Design review of a minibinder against a bacterial ACT domain-containing protein

Target sequence: MKLKQISVFLENRPGVLAELTTLLGEGGVNIRALSIAESRDFGVVRMIVPDPASAAALLGEKGYSIQVVEVLAVEVADEPGGLAKALRALAEERLNVDYLYTFMNKLSENAVIVLRIDNLDFARSVLSKRGFRLLSQEDFSRL

Starting binder sequence: MRYIDIYVEIGGEKYRARVLNAEGHPDPDNFEVIDVKEYKNYIEVTVRFGDDEAIFVIPKKKLRRQ

This is the structural model for those sequences.
Amino acid sequence: MKLKQISVFLENRPGVLAELTTLLGEGGVNIRALSIAESRDFGVVRMIVPDPASAAALLGEKGYSIQVVEVLAVEVADEPGGLAKALRALAEERLNVDYLYTFMNKLSENAVIVLRIDNLDFARSVLSKRGFRLLSQEDFSRL
Amino acid sequence: MRYIDIYVEIGGEKYRARVLNAEGHPDPDNFEVIDVKEYKNYIEVTVRFGDDEAIFVIPKKKLRRQ
Repeated sequence: MKLKQISVFLENRPGVLAELTTLLGEGGVNIRALSIAESRDFGVVRMIVPDPASAAALLGEKGYSIQVVEVLAVEVADEPGGLAKALRALAEERLNVDYLYTFMNKLSENAVIVLRIDNLDFARSVLSKRGFRLLSQEDFSRL
Repeated sequence: MRYIDIYVEIGGEKYRARVLNAEGHPDPDNFEVIDVKEYKNYIEVTVRFGDDEAIFVIPKKKLRRQ
């Protein structure tokens, strides 16, 4: 199953992130990975959760505006140069990474990075053929 | 971060939603609405652009009848 990211649009005011995470916690939603991008007026919270459909329904019922997109999760060696190997493999194929962030919980002894990239199917093929392990939505459903 | 206008038809009525496109995709001028699911207080709009898809969850209060 393709890995989904939830992006939540928030007004930039005190306590909005605490409100969001409290709501998710009360709804039984664990956050596996999180990234925040902020501008002067608005913030975007990007997250990986075990059940994106349920989280989207919860947030939609509470009036949040959200976007769900596909992302890649790739296992990289947790050592100097580990991330660089994956990024270089993509760059050699002219693939541009829009952004990346790391996993909050450790699934393995390696690090896991989440990538948003324009040509996802090709990027998946490139990384897989170069021996990188890609994680699925099902991998994030387990504790 | 850019606004995108999404046009949908629900129950024979046409609506516009102006939403923030948090991911910078799709291009505001180059996407196709391929599915709309209606819920009590919100809708889910699936859009296709190239080989990619996005789902927008839009509160009904943001819909404007055309």

All structures and outcomes described here were predicted by computation, and none was measured.

Step 1. The binder's interface with the target after E53M and K62R was predicted to be about as stable as before. Strand position 53 only grazed target V68 and V69 with either side chain. In a binder loop, K62 had hydrogen-bonded to target S65, which the arginine merely brushed. The starting sequence remained the working design.

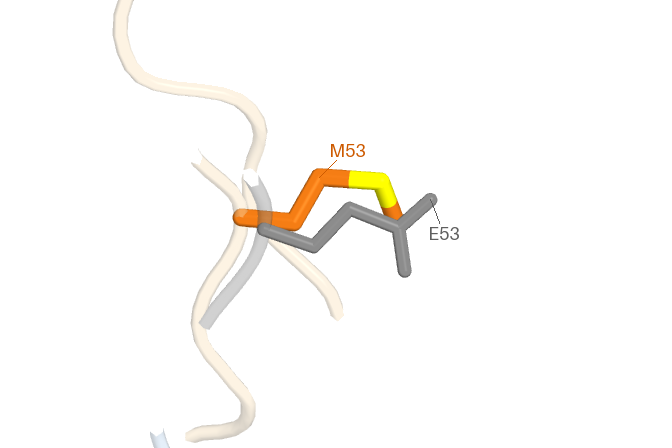
Binder mutation E53M, with the old side chain in gray and the new one in orange; target residues are blue in the close-ups, though none is near enough to be drawn here. Dashes in these pictures mark polar contacts in a single prediction; the discussion ignores those that don't recur across predictions.

Step 2. With Y3L applied to the binder, predicted binding stayed flat. The tyrosine, on the first strand, had made only glancing contact with target F42, and leucine made no steady contact at all. There was apparently little to lose, and Y3 stayed.

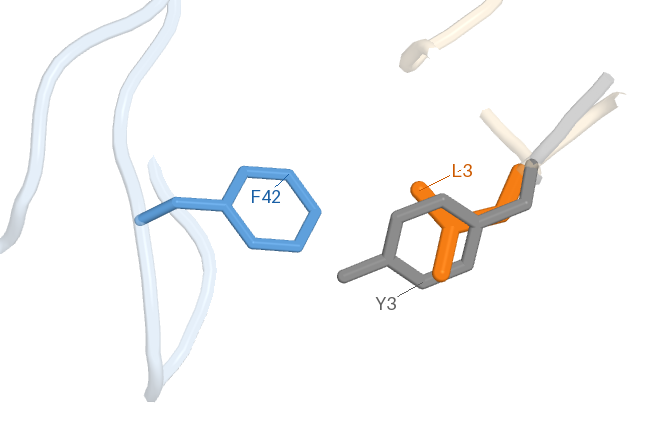
Binder mutation Y3L beside target F42.

Step 3. The A22V variant was an affinity-reducing change in the model. The loop alanine had rested against target V44 while its backbone hydrogen-bonded to target Q67. Valine kept V44 and reached target S7, but the backbone bond disappeared and binder L20 came away from target F42. A branched side chain may have been too bulky for this spot, so A22 was retained.

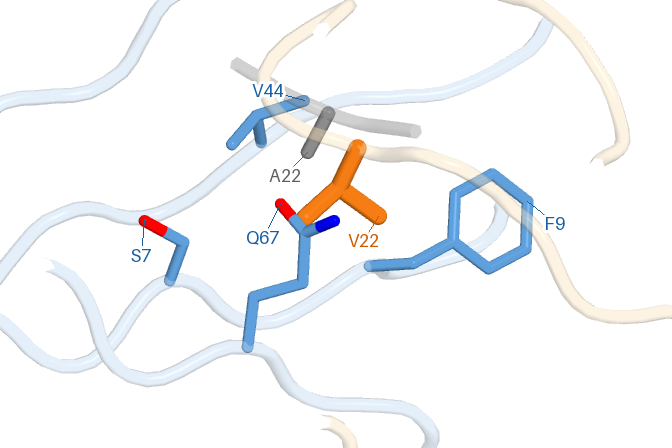
Binder mutation A22V with target S7, F9, V44 and Q67.

Step 4. In this model, E23H with D52E appeared to leave the binder no better or worse at binding. Loop residue E23 had formed a salt bridge with target R46, hydrogen-bonded to target Q5, S7, Q67 and Y99, and lain against target V69. Histidine traded that network for a hydrogen bond and packing with target R116. On the fifth strand, E52 kept the aspartate's salt bridge to R116 and no longer had the like-charged target E70 close by. That relief may have offset a loss at 23, but the effects could not be separated. Neither mutation was kept.

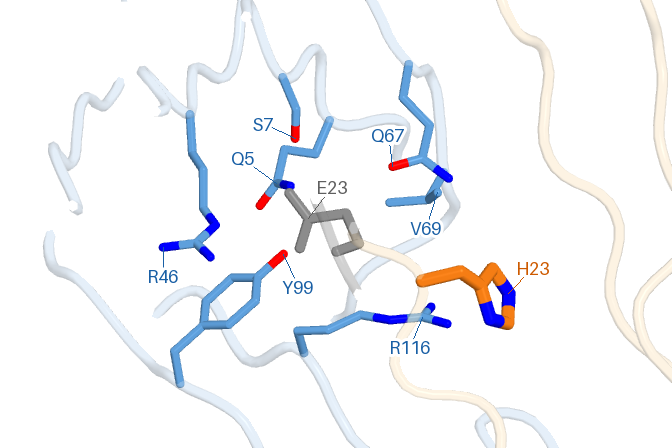
Binder mutation E23H with target Q5, S7, R46, Q67, V69, Y99 and R116.

Step 5. Against the target, I55V with P59M made for a worse predicted binder. Both positions lay on the fifth strand, which paired with the target's strand at I66 and V68. Valine preserved the backbone hydrogen bond to V68 but lost isoleucine's packing there. Methionine still met target G63 but lacked proline's contact with target Y64. Either loss could have been responsible, and the pair was dropped.

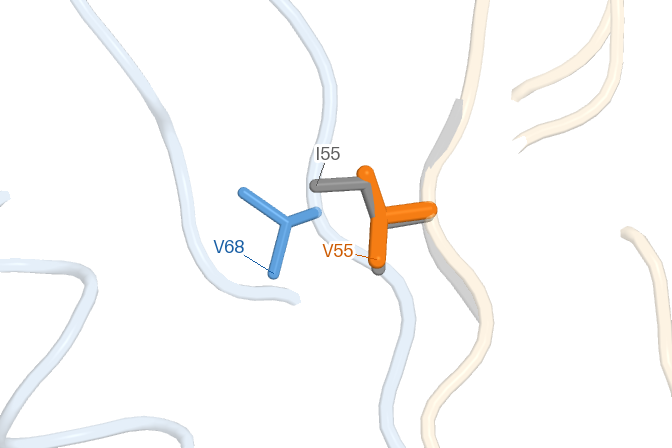
Binder mutation I55V next to target V68.

Step 6. The interface after G24S was plausibly more stable in the prediction. The loop glycine had no steady target contact, whereas serine hydrogen-bonded to target D98. Its neighbors adjusted too: the backbone of binder A22 bonded to target R46, and binder E23 gained a salt bridge to target R116. Bonds from E23 to target S7 and from the binder's H25 backbone to target Q67 were lost. Serine probably helped by offering the carboxylate a hydroxyl partner and restraining the loop. G24S entered the working design.

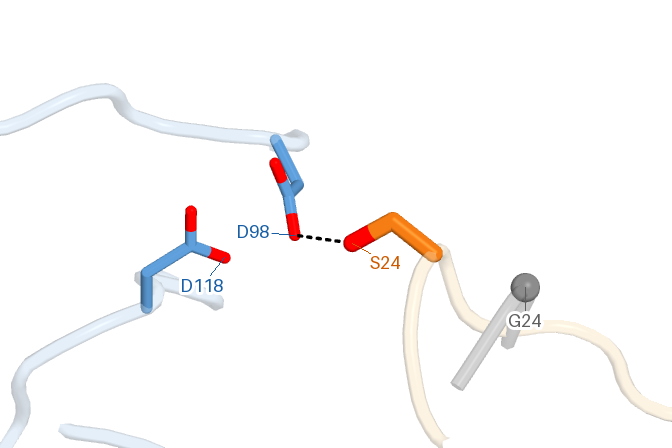
Binder mutation G24S with target D98 and D118.

Step 7. When P59E was applied, computed binding went down sharply. Proline had nestled against target G63 and Y64, while glutamate met only G63. Farther away, binder E23 lost its salt bridge to target R116 and regained bonds to target Q5 and S7. A flexible, charged side chain was probably a poor substitute for a compact nonpolar ring that also restricted the backbone. P59 stayed.

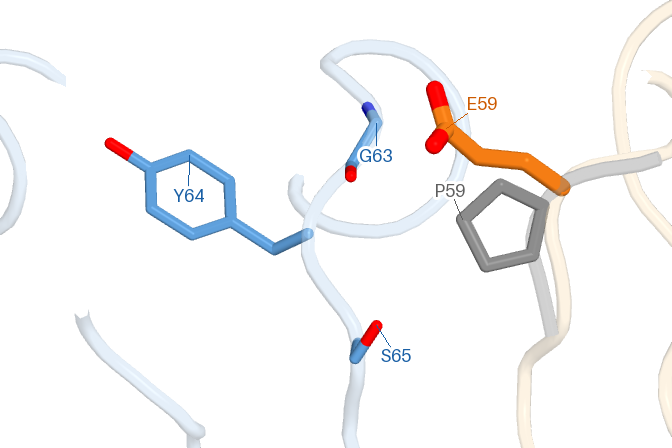
Binder mutation P59E with target G63, Y64 and S65.

Step 8. A22V, now alongside S24, was predicted to be an affinity-reducing change. This time valine kept the backbone bonds to target R46 and Q67 and the contact with V44, but it lost the contact alanine had by then made with target F9. Binder E23 also gave up its salt bridge to target R116. The missing Q67 bond of step 3 therefore could not explain both results, and a poor fit of the larger side chain seemed likelier. Alanine was kept.

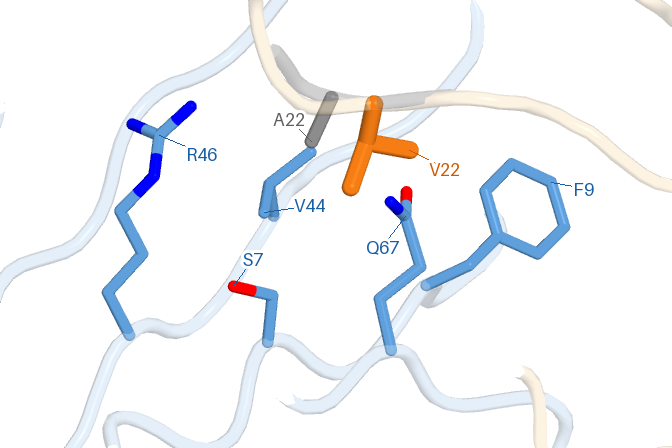
Binder mutation A22V with target S7, F9, V44, R46 and Q67.

Step 9. F56G with P59H appeared to leave the binder far worse at binding, and the model could not place it on the target with confidence. F56 had lain against target Q67, and P59 against target G63 and Y64. Glycine tends to destabilize strands, and histidine removed proline's constraint, but with no reliable structure these remained conjectures. Both mutations were discarded.

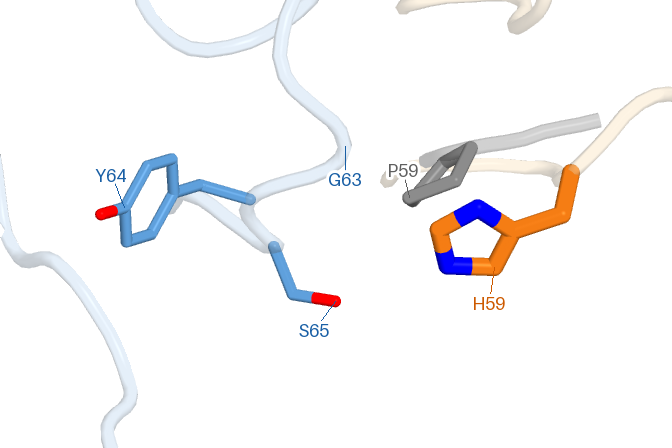
Binder mutation P59H, with the variant laid onto the earlier design's pose, near target G63, Y64 and S65.

Step 10. Y3F made for a better binder in the prediction. Where tyrosine had only skimmed target F42, phenylalanine settled against both F9 and F42. Binder A54 also gained contact with target Q67 and binder P59 with target S65, while binder A22 left F9. Since leucine had brought no gain here, the likely preference was for an aromatic ring without a polar hydroxyl. Y3F joined G24S in the working design.

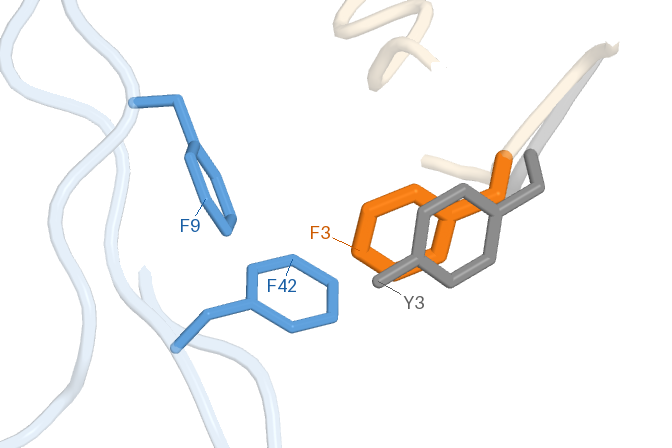
Binder mutation Y3F with target F9 and F42.

Step 11. The modelled interface after F56Y was plausibly less stable. Tyrosine lay against target Q67 as phenylalanine had, and added a hydrogen bond to it. The contacts did not explain the decline, although removing water from a hydroxyl can cost more than a new bond repays. F56 was retained.

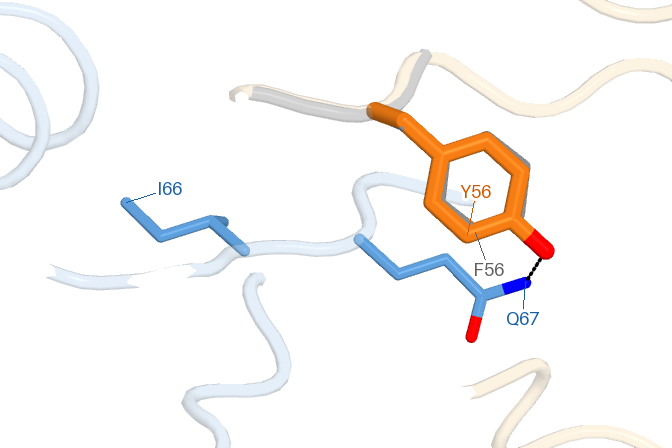
Binder mutation F56Y with target I66 and Q67.

Step 12. With P59K applied, predicted binding fell steeply. Proline had by now covered target G63, Y64 and S65, of which lysine kept only G63. Elsewhere, binder F3 lost target F9 and F42, and binder E23 lost its salt bridge to target R116. Because both charges had fared badly at 59, the loss of proline's shape and rigidity was a likelier cause than the sign of the charge. The working design was unchanged.

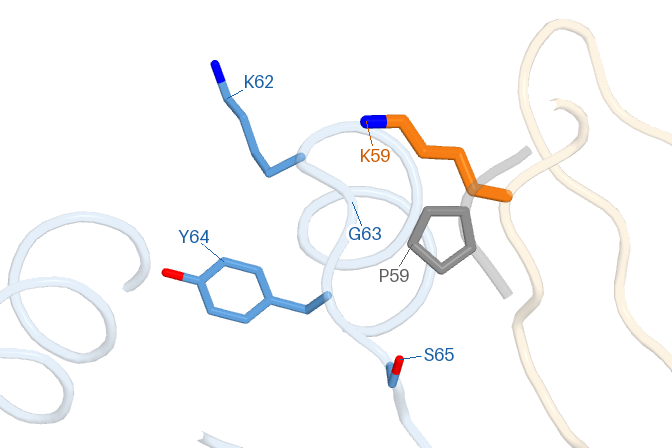
Binder mutation P59K with target K62, G63, Y64 and S65.

Step 13. The variant with I55P and P59M was a strongly affinity-reducing change by prediction, and no dependable bound arrangement emerged. The I55 backbone had hydrogen-bonded to that of target V68. Proline has no amide hydrogen and fits poorly within strands, so it may have disrupted the pairing. However, the P59 ring against target G63, Y64 and S65 went at the same time, so neither mutation could be blamed alone. Neither was kept.

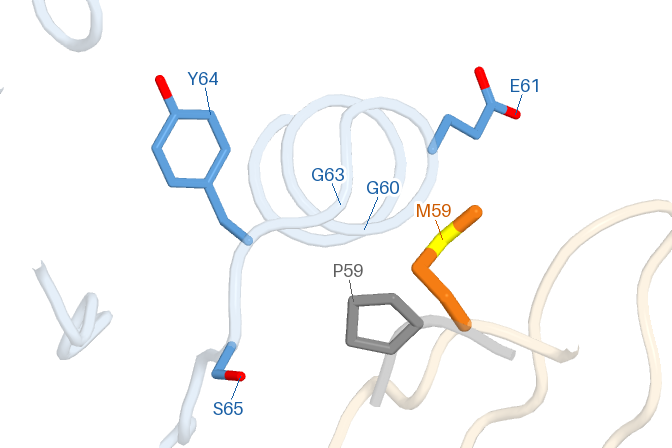
Binder mutation P59M with target G60, E61, G63, Y64 and S65.

Step 14. In the model, N41S with I55L left the binder about equally good at binding. Loop residue N41 had touched and hydrogen-bonded to E61 on a target helix, whereas serine only grazed target G60 and E61. Leucine kept the backbone bond to target V68 and added side-chain packing that I55 no longer showed. The effects were either small or cancelled, and the pair was not adopted.

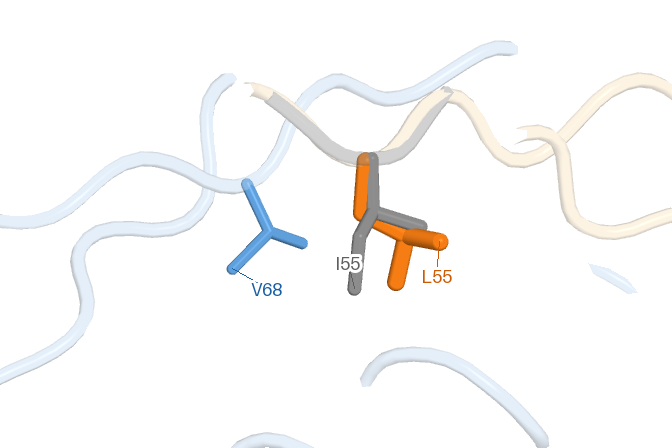
Binder mutation I55L next to target V68.

Step 15. K61R made for an essentially unchanged binder in the prediction. The binder's loop lysine had hardly reached target G63, while arginine hydrogen-bonded to its backbone. A bond made by a long, mobile side chain at the rim was presumably worth little. K61 stayed.

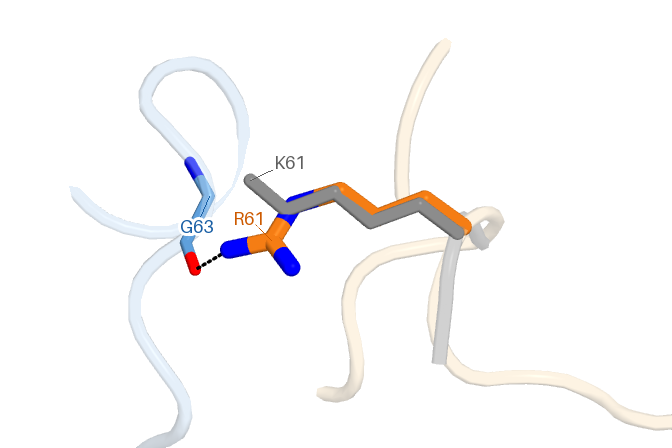
Binder mutation K61R beside target G63.

Step 16. The computed interface after N41P was about as stable as before. Proline stayed against target E61 but could not reproduce asparagine's hydrogen bond. Together with step 14, this suggested that the bond was dispensable. N41 remained in the working design.

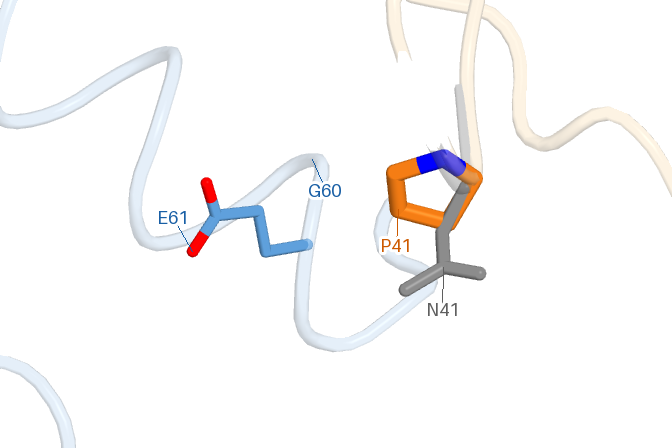
Binder mutation N41P with target G60 and E61.

Step 17. When N21D and A54S were applied, predicted binding went up. On the second strand, aspartate kept asparagine's hydrogen bond to target Q67, perhaps as a stronger acceptor. On the fifth, serine preserved alanine's contact with Q67 and added a hydrogen bond. Both suited a glutamine amide, but neither was tested alone, so the credit belonged to the pair. Both were carried forward.

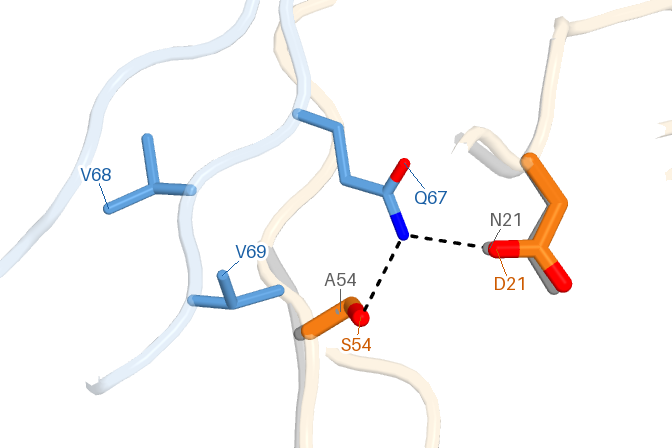
Binder mutations A54S and N21D with target Q67, V68 and V69.

Step 18. D52E on its own was predicted to be an affinity-neutral change. Aspartate and glutamate each formed a salt bridge with target R116, whose flexible side chain could presumably accommodate either length. D52 was retained.

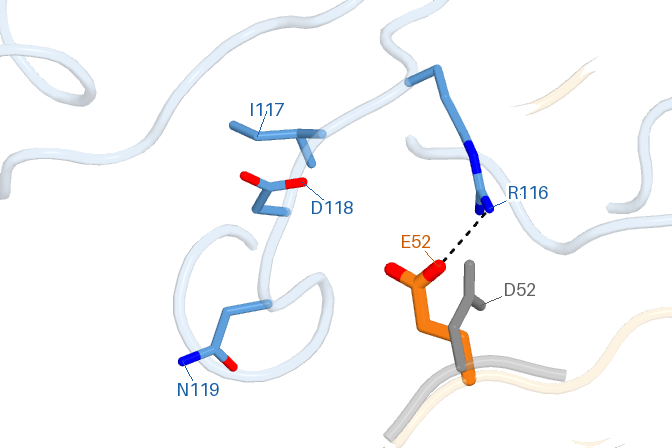
Binder mutation D52E with target R116, I117, D118 and N119.

The best design overall came from step 17 and carried Y3F, N21D, G24S and A54S. It was predicted to bind far better than the starting binder, with a confidently modelled interface.

Final binder sequence: MRFIDIYVEIGGEKYRARVLDAESHPDPDNFEVIDVKEYKNYIEVTVRFGDDESIFVIPKKKLRRQ

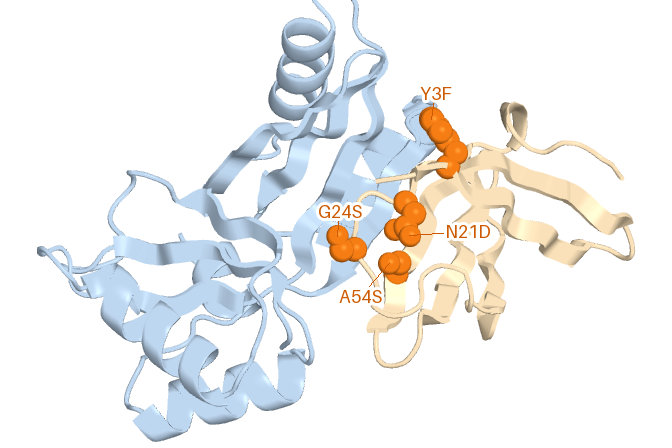
The whole final complex, with the target in pale blue, the binder in pale orange and the side chains that differ from the start as orange spheres.

The predictions favored a binder strand paired with the target's, through backbone bonds from binder I55 to V68 and binder V57 to I66. Leucine appeared acceptable at 55. Proline was preferred at binder position 59, against target G63, Y64 and S65, and every variant that replaced it fared worse, drastically so with glutamate or lysine alone. Variants that also put proline at 55 or glycine at 56 had no reliable bound structure.

The target's nonpolar patch of F9, F42 and V44 was covered by binder M1, F3, L20 and A22, with phenylalanine favored at 3 and alanine over valine at 22. Around target Q67, the model preferred the small polar pair D21 and S54, with F56 alongside. Tyrosine was best avoided at both 3 and 56.

Target R46 and R116 were met by acidic side chains, binder E23 reaching both and either acid at 52 reaching R116, although E23 was never shown to be essential. Serine was favored over glycine at binder position 24, even though its bond to target D98 was not among the final contacts. The substitutions tried at binder positions 41, 53, 61 and 62 offered no predicted gain, and an extra hydrogen bond did not by itself signal a better design.